# Reshaping a nanobody's interface with a DUF6922 protein

The target was a DUF6922 domain-containing protein from Candidatus Curtissbacteria, possibly a single domain of it, and the binder was a 118-residue nanobody. Every structure and binding outcome described here was computed, and none was measured.

Target sequence: MALPSFLQSCLASYDLSKMDKNRHKETIITSVLNKGDGKDLDWLCKTYTRKEIEEVVASPQRGMWFREVLTYWQKILDIKIPRFKRELAYFNLNPNPDLYKKFFKI

Starting nanobody: QVQLVESGGGLVRPGGSLRLSCAASGSNIFFYTMGWYRQAPGKQRELVARISLGGDTNYADSVKGRFTISRDNAKNAVYLQMNSLKPEDTAVYYCNARGFSSGEDEYWGQGTQVTVSS

Backbone model:
């Protein structure tokens, strides 16, 4: 079943015709929670269970999250994510090499 | 399980304003369509305003342009701003949360009295 065309804006780099709601669940949930509008969020909650959404947030994809967005969803969903996983998940638009080495000891 | 507690009701003159609050606990309201309903003495409970998790709103014709529903997921609360109040708005106002899942998760508050009178 094809994804609704209105999702294209939050899945801008993807060909929706090649995506499946089950196979690409993690990517779809992540993109909608980071970039989706109200219509996208309504669709997300009709399509996936609360548990499925919470599981994706609890094990966030590396490099796919805005820091402020992940902080928001941690609060909303009452989810605790270990710091090292959170730092790996953030979309790093302005990396500081010294700060990065300090947190990850590399 | 969501528990809902309304506040902000009271006595107000016609043309006045009130802001109702609905504080939620037990679970975050993000997963719910939230609504305000009202019931006047001798009448059936009726929808006043509804807001989806995405922010889409729907209002009863009798309150359009006067009432505004809003939600604040971070504070786990829903609000109803009521302006240009009329005696016909006198009722007990109830907060409602309705889920999308099968199993029909629906929760009601105890209600708050709004009285619009000279």
């Amino acid at each position: 079943m094809a994804l609704p065309s209105f999702l294209q804006s939050c899945l801008a780099s993807y060909d929706l015709s090649k995506m499946d709601k089950n196979r690409h669940k993690e990517t779809i949930i992540t993109s909608v929670l980071n970039k989706g509008d109200g219509k996208d969020l309504d669709w997300l909650c009709k399509t996936y269970t609360r548990k499925e959404i919470e599981e994706v947030v609890a094990s966030p994809q590396r490099g796919m999250w805005f820091r402020e967005v992940l902080t928001y969803w941690q609060k909303i969903l009452d989810i605790k994510i270990p710091r090292f996983k959170r730092e790996l998940a953030y979309f790093n638009l302005n990396p500081n090499p010294d700060l990065y080495k300090k947190f990850f000891k590399i | 399980q969501v528990q809902l507690v309304e506040s902000g009701g009271g006595l107000v003159r016609p043309g006045g304003s009130l802001r109702l609050s609905c504080a939620a606990s037990g679970s975050n309201i993000f997963f719910y369509t939230m609504g305000w309903y009202r019931q006047a003495p001798g009448k059936q409970r009726e929808l006043v305003a509804r807001i989806s998790l995405g922010g889409d709103t729907n209002y009863a014709d009798s309150v359009k342009g006067r009432f505004t529903i809003s939600r604040d997921n971070a504070k786990n609360a829903v609000y109803l701003q009521m302006n240009s109040l009329k005696p016909e708005d006198t009722a007990v106002y109830y907060c409602n949360a309705r889920g999308f899942s099968s199993g029909e998760d629906e929760y009601w508050g105890q209600g708050t009295q709004v009285t619009v009178s000279s």

Residues are numbered sequentially along each chain, not by an antibody scheme.

The starting design sat against a helical face of the target. In CDR1, Phe30 packed on the target's Leu41, Cys45, Trp73 and Ile76, and Phe31 on its Cys45, Arg50 and Leu77. Beside them, Ser27 hydrogen-bonded to target Arg50 and Asn28 rested on target Ile76. In CDR2, Ser52 and the backbone of Gly54 hydrogen-bonded to target Asp42, while Leu53 lay against that residue and Cys45. From CDR3, Phe100 packed on target Lys46.

Each new design was made from the best one so far, the current lead, and compared with it.

## Contacts across the three loops

The first design, N28D/L53G, was predicted to be very damaging. No reliable binding pose emerged, so its contacts could not be read. Glycine removed the side chain that had covered target Cys45, and aspartate put a charge where Asn28 had met the nonpolar target Ile76. Either could have been responsible.

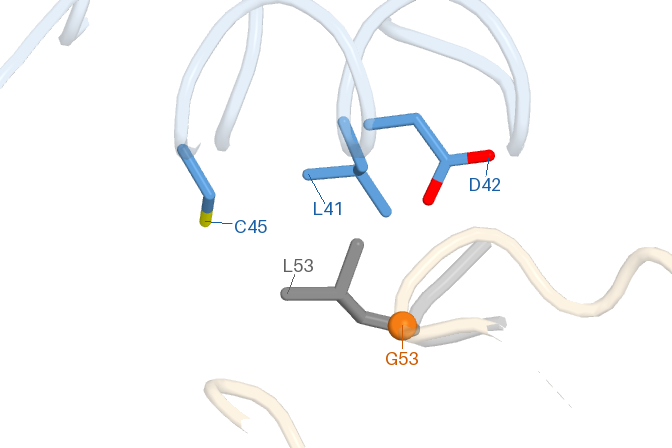
L53G, overlaid on the lead's pose near target Leu41, Asp42 and Cys45, with the old side chain gray, the new one orange and target residues blue. Only one of the repeated predictions is pictured each time, with dashes for its possible hydrogen bonds; the text goes by what most predictions agree on, which may be fewer bonds.

Y32A/F100G/G103S brought a large predicted loss, again without a dependable pose. Of the three binder residues, only Phe100 had made steady contact, with target Lys46. Losing that ring was a plausible cause, although the other replacements could have altered loop shape.

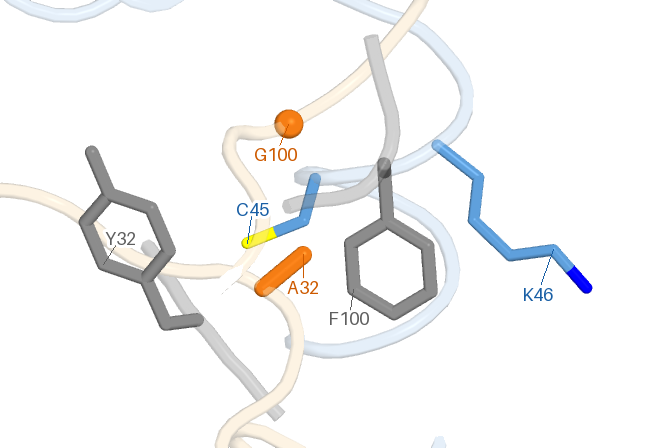
F100G and Y32A, with target Cys45 and Lys46.

F30P/F100G was predicted to destabilize the complex severely, and the nanobody found no convincing position. Both aromatic rings had packed on the target, Phe30 across a broad hydrophobic patch. Proline and glycine could cover little of that surface.

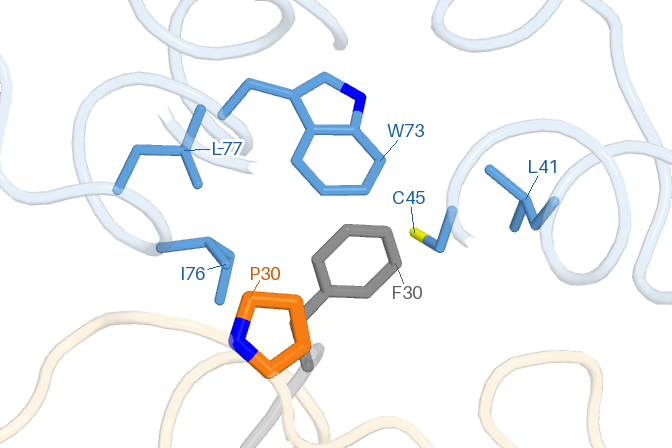
F30P, overlaid on the lead's pose near target Leu41, Cys45, Trp73 and Ile76.

With S27K/F31P/S52R, predicted binding was sharply reduced and the pose became uncertain. Lysine placed a positive charge where Ser27 had bonded to the positive target Arg50, and proline removed the Phe31 ring. Arginine could in principle pair with target Asp42, but may have been too long for Ser52's place.

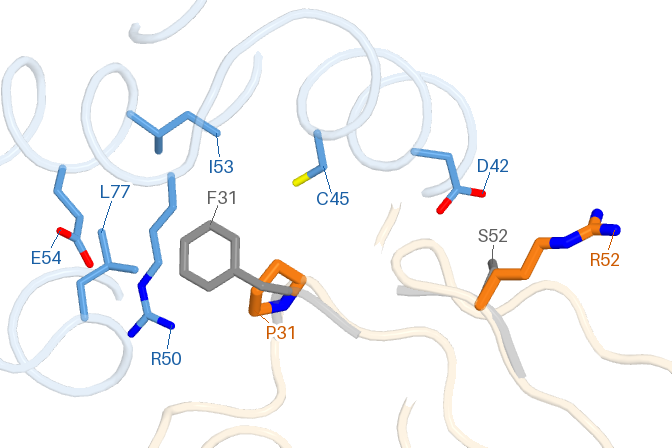
F31P and S52R, overlaid on the lead's pose near target Asp42, Arg50 and Leu77.

N28D/S52I/E106D was predicted to be strongly damaging, with no clear docking arrangement. Isoleucine lacked the hydroxyl through which Ser52 had bonded to target Asp42, and aspartate again replaced the residue facing target Ile76. Binder Glu106 had made no lasting contact.

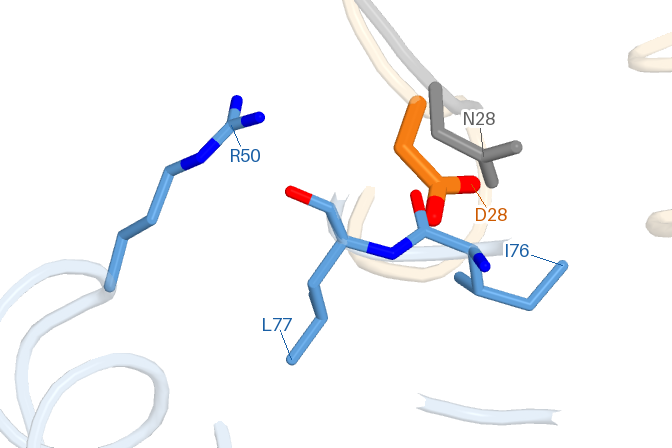
N28D, overlaid on the lead's pose near target Arg50, Ile76 and Leu77.

F30V/F31Y gave a large predicted loss and no trustworthy pose. Valine offered the hydrophobic patch much less surface than Phe30 had, while tyrosine added a polar hydroxyl to a ring lying on target Cys45, Arg50 and Leu77. Their effects could not be separated.

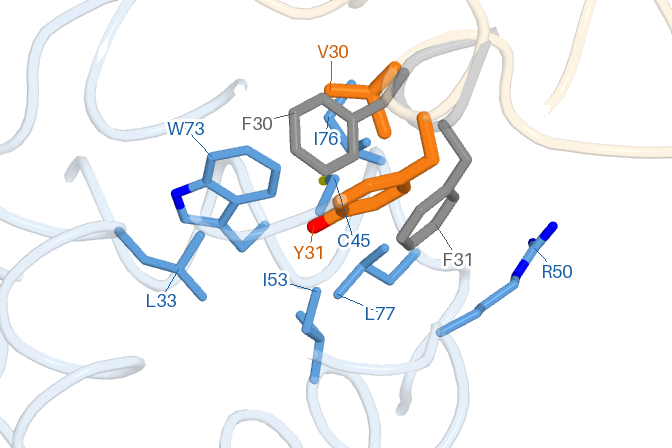
F31Y and F30V, overlaid on the lead's pose near target Cys45, Arg50, Trp73 and Leu77.

For N28D/E104R, predicted binding fell steeply, and the model could not place the nanobody with confidence. Binder Glu104 had not consistently touched the target, so suspicion fell on the aspartate beside target Ile76, though the charge reversal in CDR3 could not be excluded. The starting design remained the current lead.

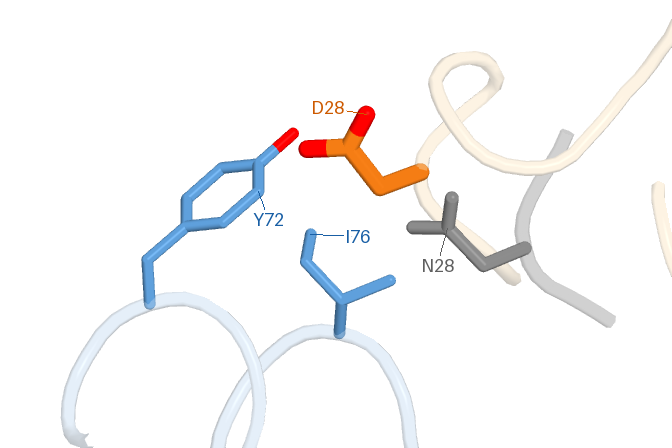
N28D, with target Tyr72 and Ile76.

## Around the target's Cys45

L53M alone was predicted to be highly advantageous, and it became the current lead. Leu53 had simply packed on target Asp42 and Cys45. Met53 kept the Cys45 contact and formed a backbone hydrogen bond to Asp42. Because that bond came from the main chain, the flexible methionine probably helped indirectly, letting the loop settle better against the acidic side chain.

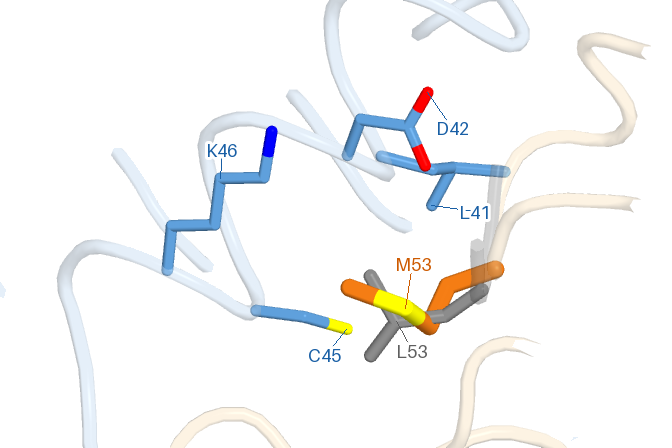
L53M, with target Leu41, Asp42, Cys45 and Lys46.

F30W was predicted to destabilize the complex greatly. Tryptophan still touched the target's Cys45, Trp73 and Ile76 and reached its Ile53, but lost Leu41. The larger ring apparently fitted the patch less well, so extra hydrophobic surface was not enough.

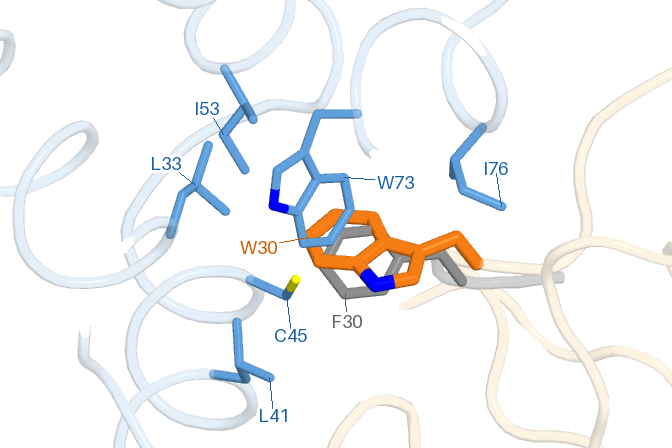
F30W, with target Leu41, Cys45, Ile53, Trp73 and Ile76.

M53I/F100Y produced a predicted gain and was carried forward as the current lead. Binder Ile53 preserved both the backbone bond to target Asp42 and the packing on Cys45, and Tyr100 lay on target Lys46 as phenylalanine had. An aromatic ring suits the long hydrocarbon stem of lysine, but the unchanged contacts did not reveal which replacement helped, or why.

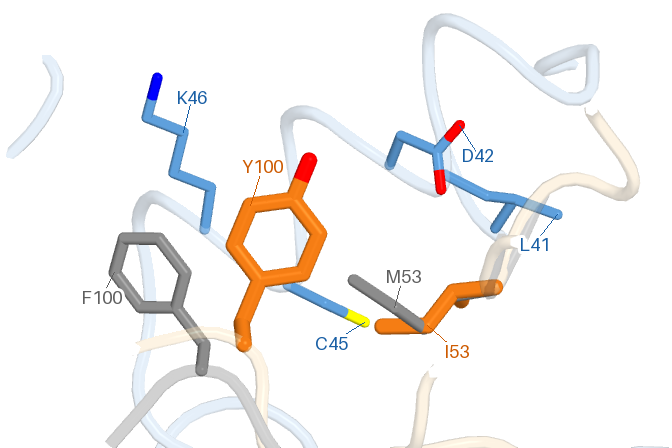
M53I and F100Y, with target Leu41, Asp42, Cys45 and Lys46.

## The charged residues and the hydrophobic patch

S27A/F31R/Y100R was predicted to be severely damaging, and no credible pose remained. Alanine could not make Ser27's hydrogen bond to target Arg50. The arginines replaced rings that had packed on target Arg50 and Lys46, probably introducing repulsion at both sites.

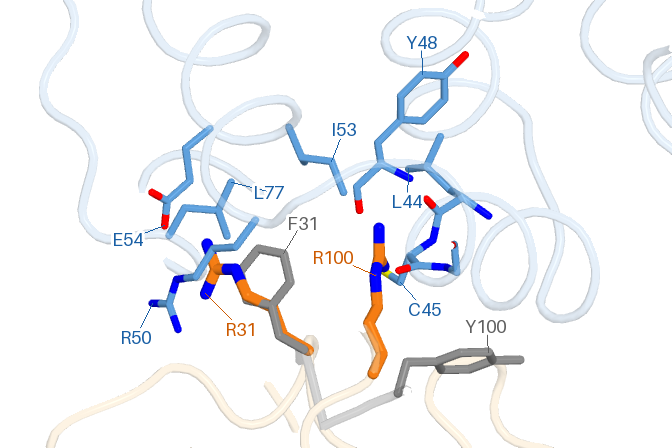
F31R and Y100R, overlaid on the lead's pose near target Lys46, Arg50 and Leu77.

Under G54P/Y100T, predicted binding was greatly reduced. Proline, which has no backbone NH to donate, packed on target Gly38 and Asp42 instead of hydrogen-bonding, and binder Ser52 and Ile53 lost their bonds to Asp42 too. Thr100 traded packing on target Lys46 for a bond to the Cys45 backbone.

CDR1 contacts also changed: Ser27 let go of target Arg50, Tyr32 bonded to and packed on it, and Asn28 bonded to the target Ile76 backbone. These new contacts apparently could not make up for those lost.

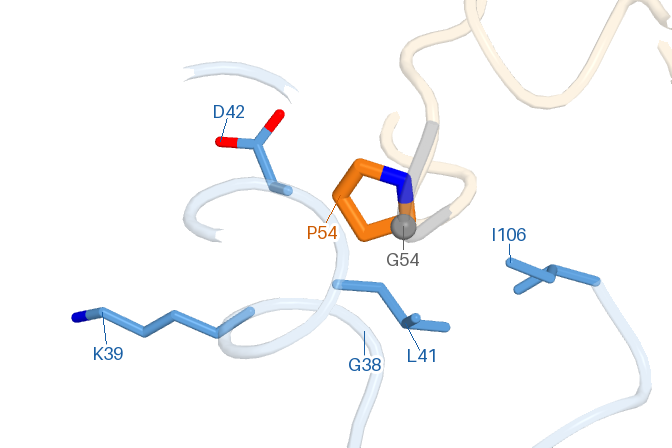
G54P, with target Gly38, Leu41 and Asp42.

The single replacement F30L led to a large predicted loss. Leucine kept target Trp73 and Ile76 and gained Leu77, but gave up Leu41 and Cys45. Other binder residues made new contacts, Phe31 with Cys45, Ile53 with Leu41 and Asn28 with the Ile76 backbone, without rescuing the design. With both a smaller and a larger side chain faring badly, phenylalanine's particular shape seemed to matter.

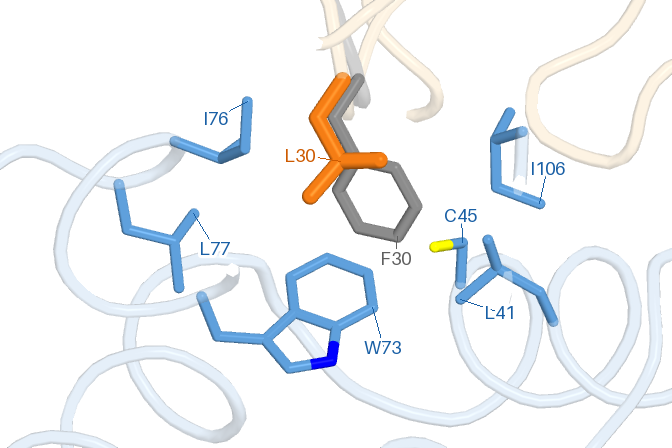
F30L, with target Leu41, Cys45, Trp73, Ile76 and Leu77.

N28T/I53M/D56E was predicted to stabilize the complex, and it took over as the current lead, retaining Tyr100. Thr28 packed on target Ile76 as asparagine had and added a hydrogen bond to its backbone, a pairing suited to a side chain with both a methyl and a hydroxyl. Met53 made the same contacts as isoleucine. Asp56 had only grazed target Asp42, whereas Glu56 brought its negative charge close, which would ordinarily be unfavorable. No replacement could be credited individually.

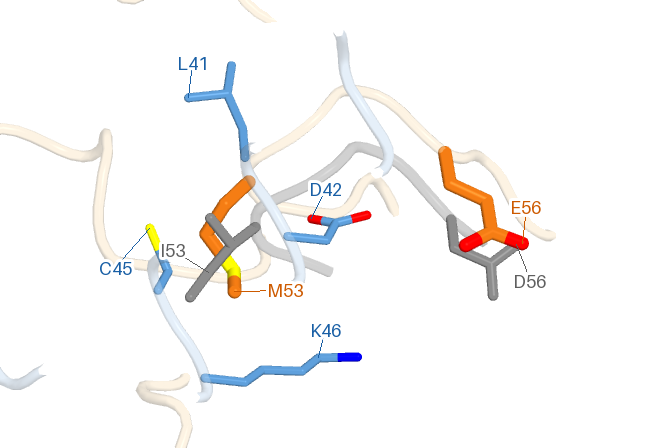
I53M and D56E, with target Leu41, Asp42, Cys45 and Lys46.

## CDR2 and the target's Asp42

G54D by itself was predicted to be very damaging, leaving no well-defined pose. Gly54 had bonded to target Asp42 through its backbone. Aspartate added bulk and a like charge at that close approach, and may also have disfavored a turn that glycine adopts easily.

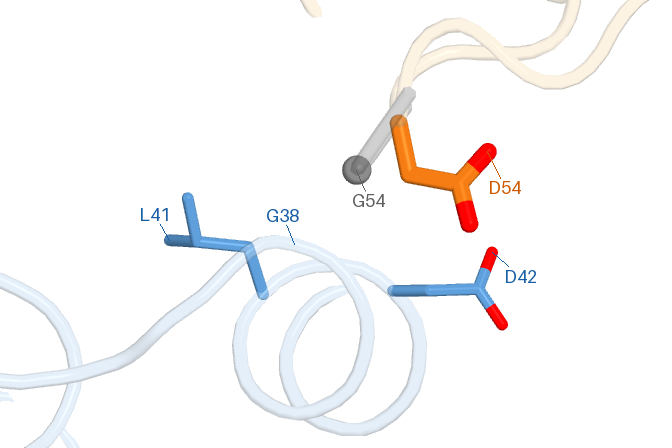
G54D, with target Gly38, Leu41 and Asp42.

With S52F/Y100M, predicted binding dropped substantially. Phe52 only brushed target Asp42, where serine had hydrogen-bonded. Binder Met53 also lost its bond to Asp42, and Phe30 its contact with target Leu41. Since Met100 still packed on target Lys46, the bulky ring in CDR2 was the likelier cause, though it was not tested alone.

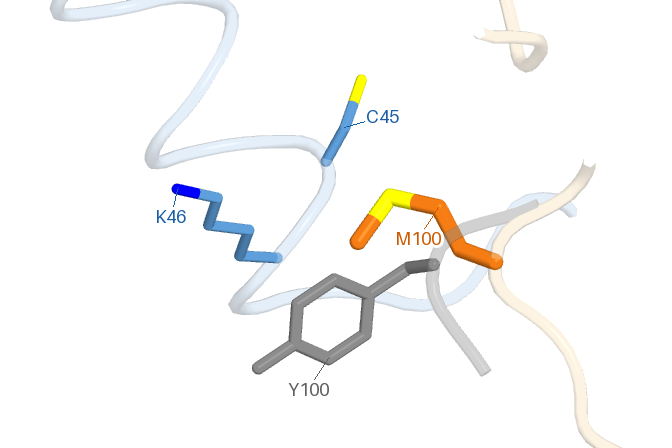
Y100M, with target Cys45 and Lys46.

M53L/G54P/E56D was predicted to destabilize the complex markedly, and no reliable pose was found. Proline removed Gly54's hydrogen-bond donor, and leucine restored a residue that had lacked the backbone bond to target Asp42 in the starting design. Any relief from shortening binder Glu56 was not enough.

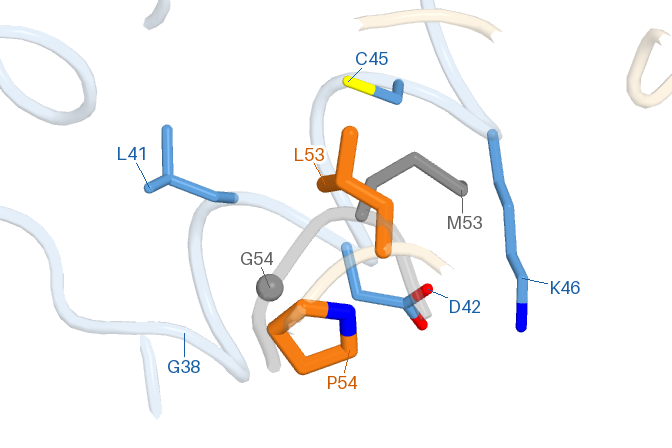
M53L and G54P, overlaid on the lead's pose near target Gly38, Asp42 and Cys45.

T28D/M53L resulted in a large predicted loss, with the nanobody's placement unresolved. Aspartate removed the methyl and hydroxyl that had suited target Ile76, and leucine reversed a replacement previously predicted to be advantageous. Both may have contributed.

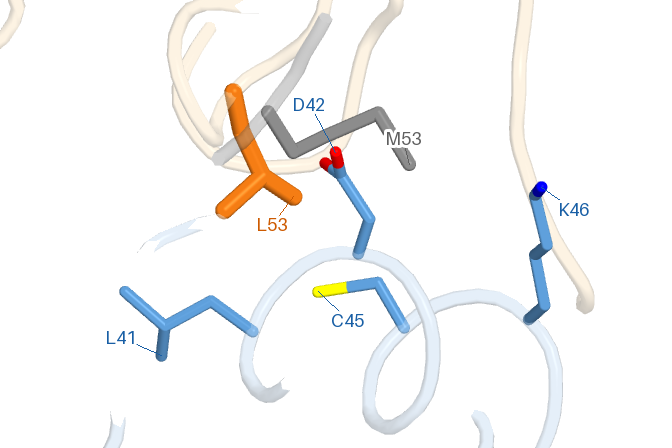
M53L, with target Leu41, Asp42, Cys45 and Lys46.

## The whole interface

The best design overall came from the N28T/I53M/D56E step and differed from the start by N28T/L53M/D56E/F100Y. Its predicted binding was greatly improved over the starting design, and its interface was modelled with confidence.

Final nanobody: QVQLVESGGGLVRPGGSLRLSCAASGSTIFFYTMGWYRQAPGKQRELVARISMGGETNYADSVKGRFTISRDNAKNAVYLQMNSLKPEDTAVYYCNARGYSSGEDEYWGQGTQVTVSS

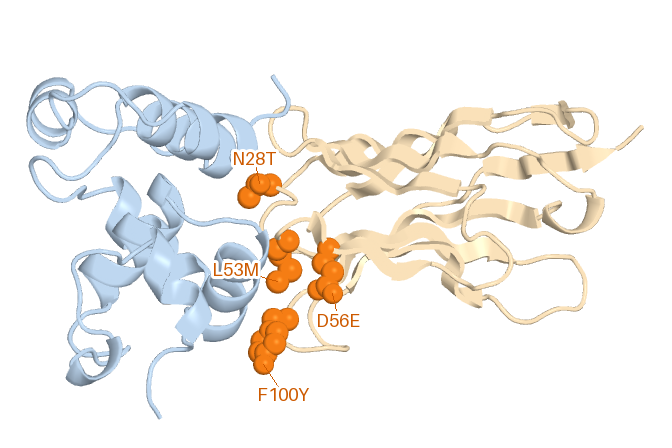
The final complex, with the target pale blue, the binder pale orange and side chains that differ from the start as orange spheres.

The predictions favored phenylalanine at binder position 30, spanning the target's Leu41, Cys45, Trp73 and Ile76, over either leucine or tryptophan. Phe31 extended that packing to target Arg50, Ile53 and Leu77, and Ser27 bonded to Arg50, although neither was varied alone. At position 28, small neutral residues suited target Ile76, while every design with aspartate there fared badly, always alongside other replacements.

At target Asp42, the predictions favored a compact set of hydrogen bonds from binder Ser52 and the backbones of residues 53 and 54. That meant a small hydroxyl side chain at 52, glycine at 54, and methionine or isoleucine at 53 to cover target Cys45. Glu56 was carried along without evidence that it helped. Against target Lys46, the leads all kept an aromatic ring at position 100.

On these predictions, the changes to avoid were resizing Phe30, placing bulk at 52 or proline or aspartate at 54, and bringing positive charges up to the target's Lys46 and Arg50.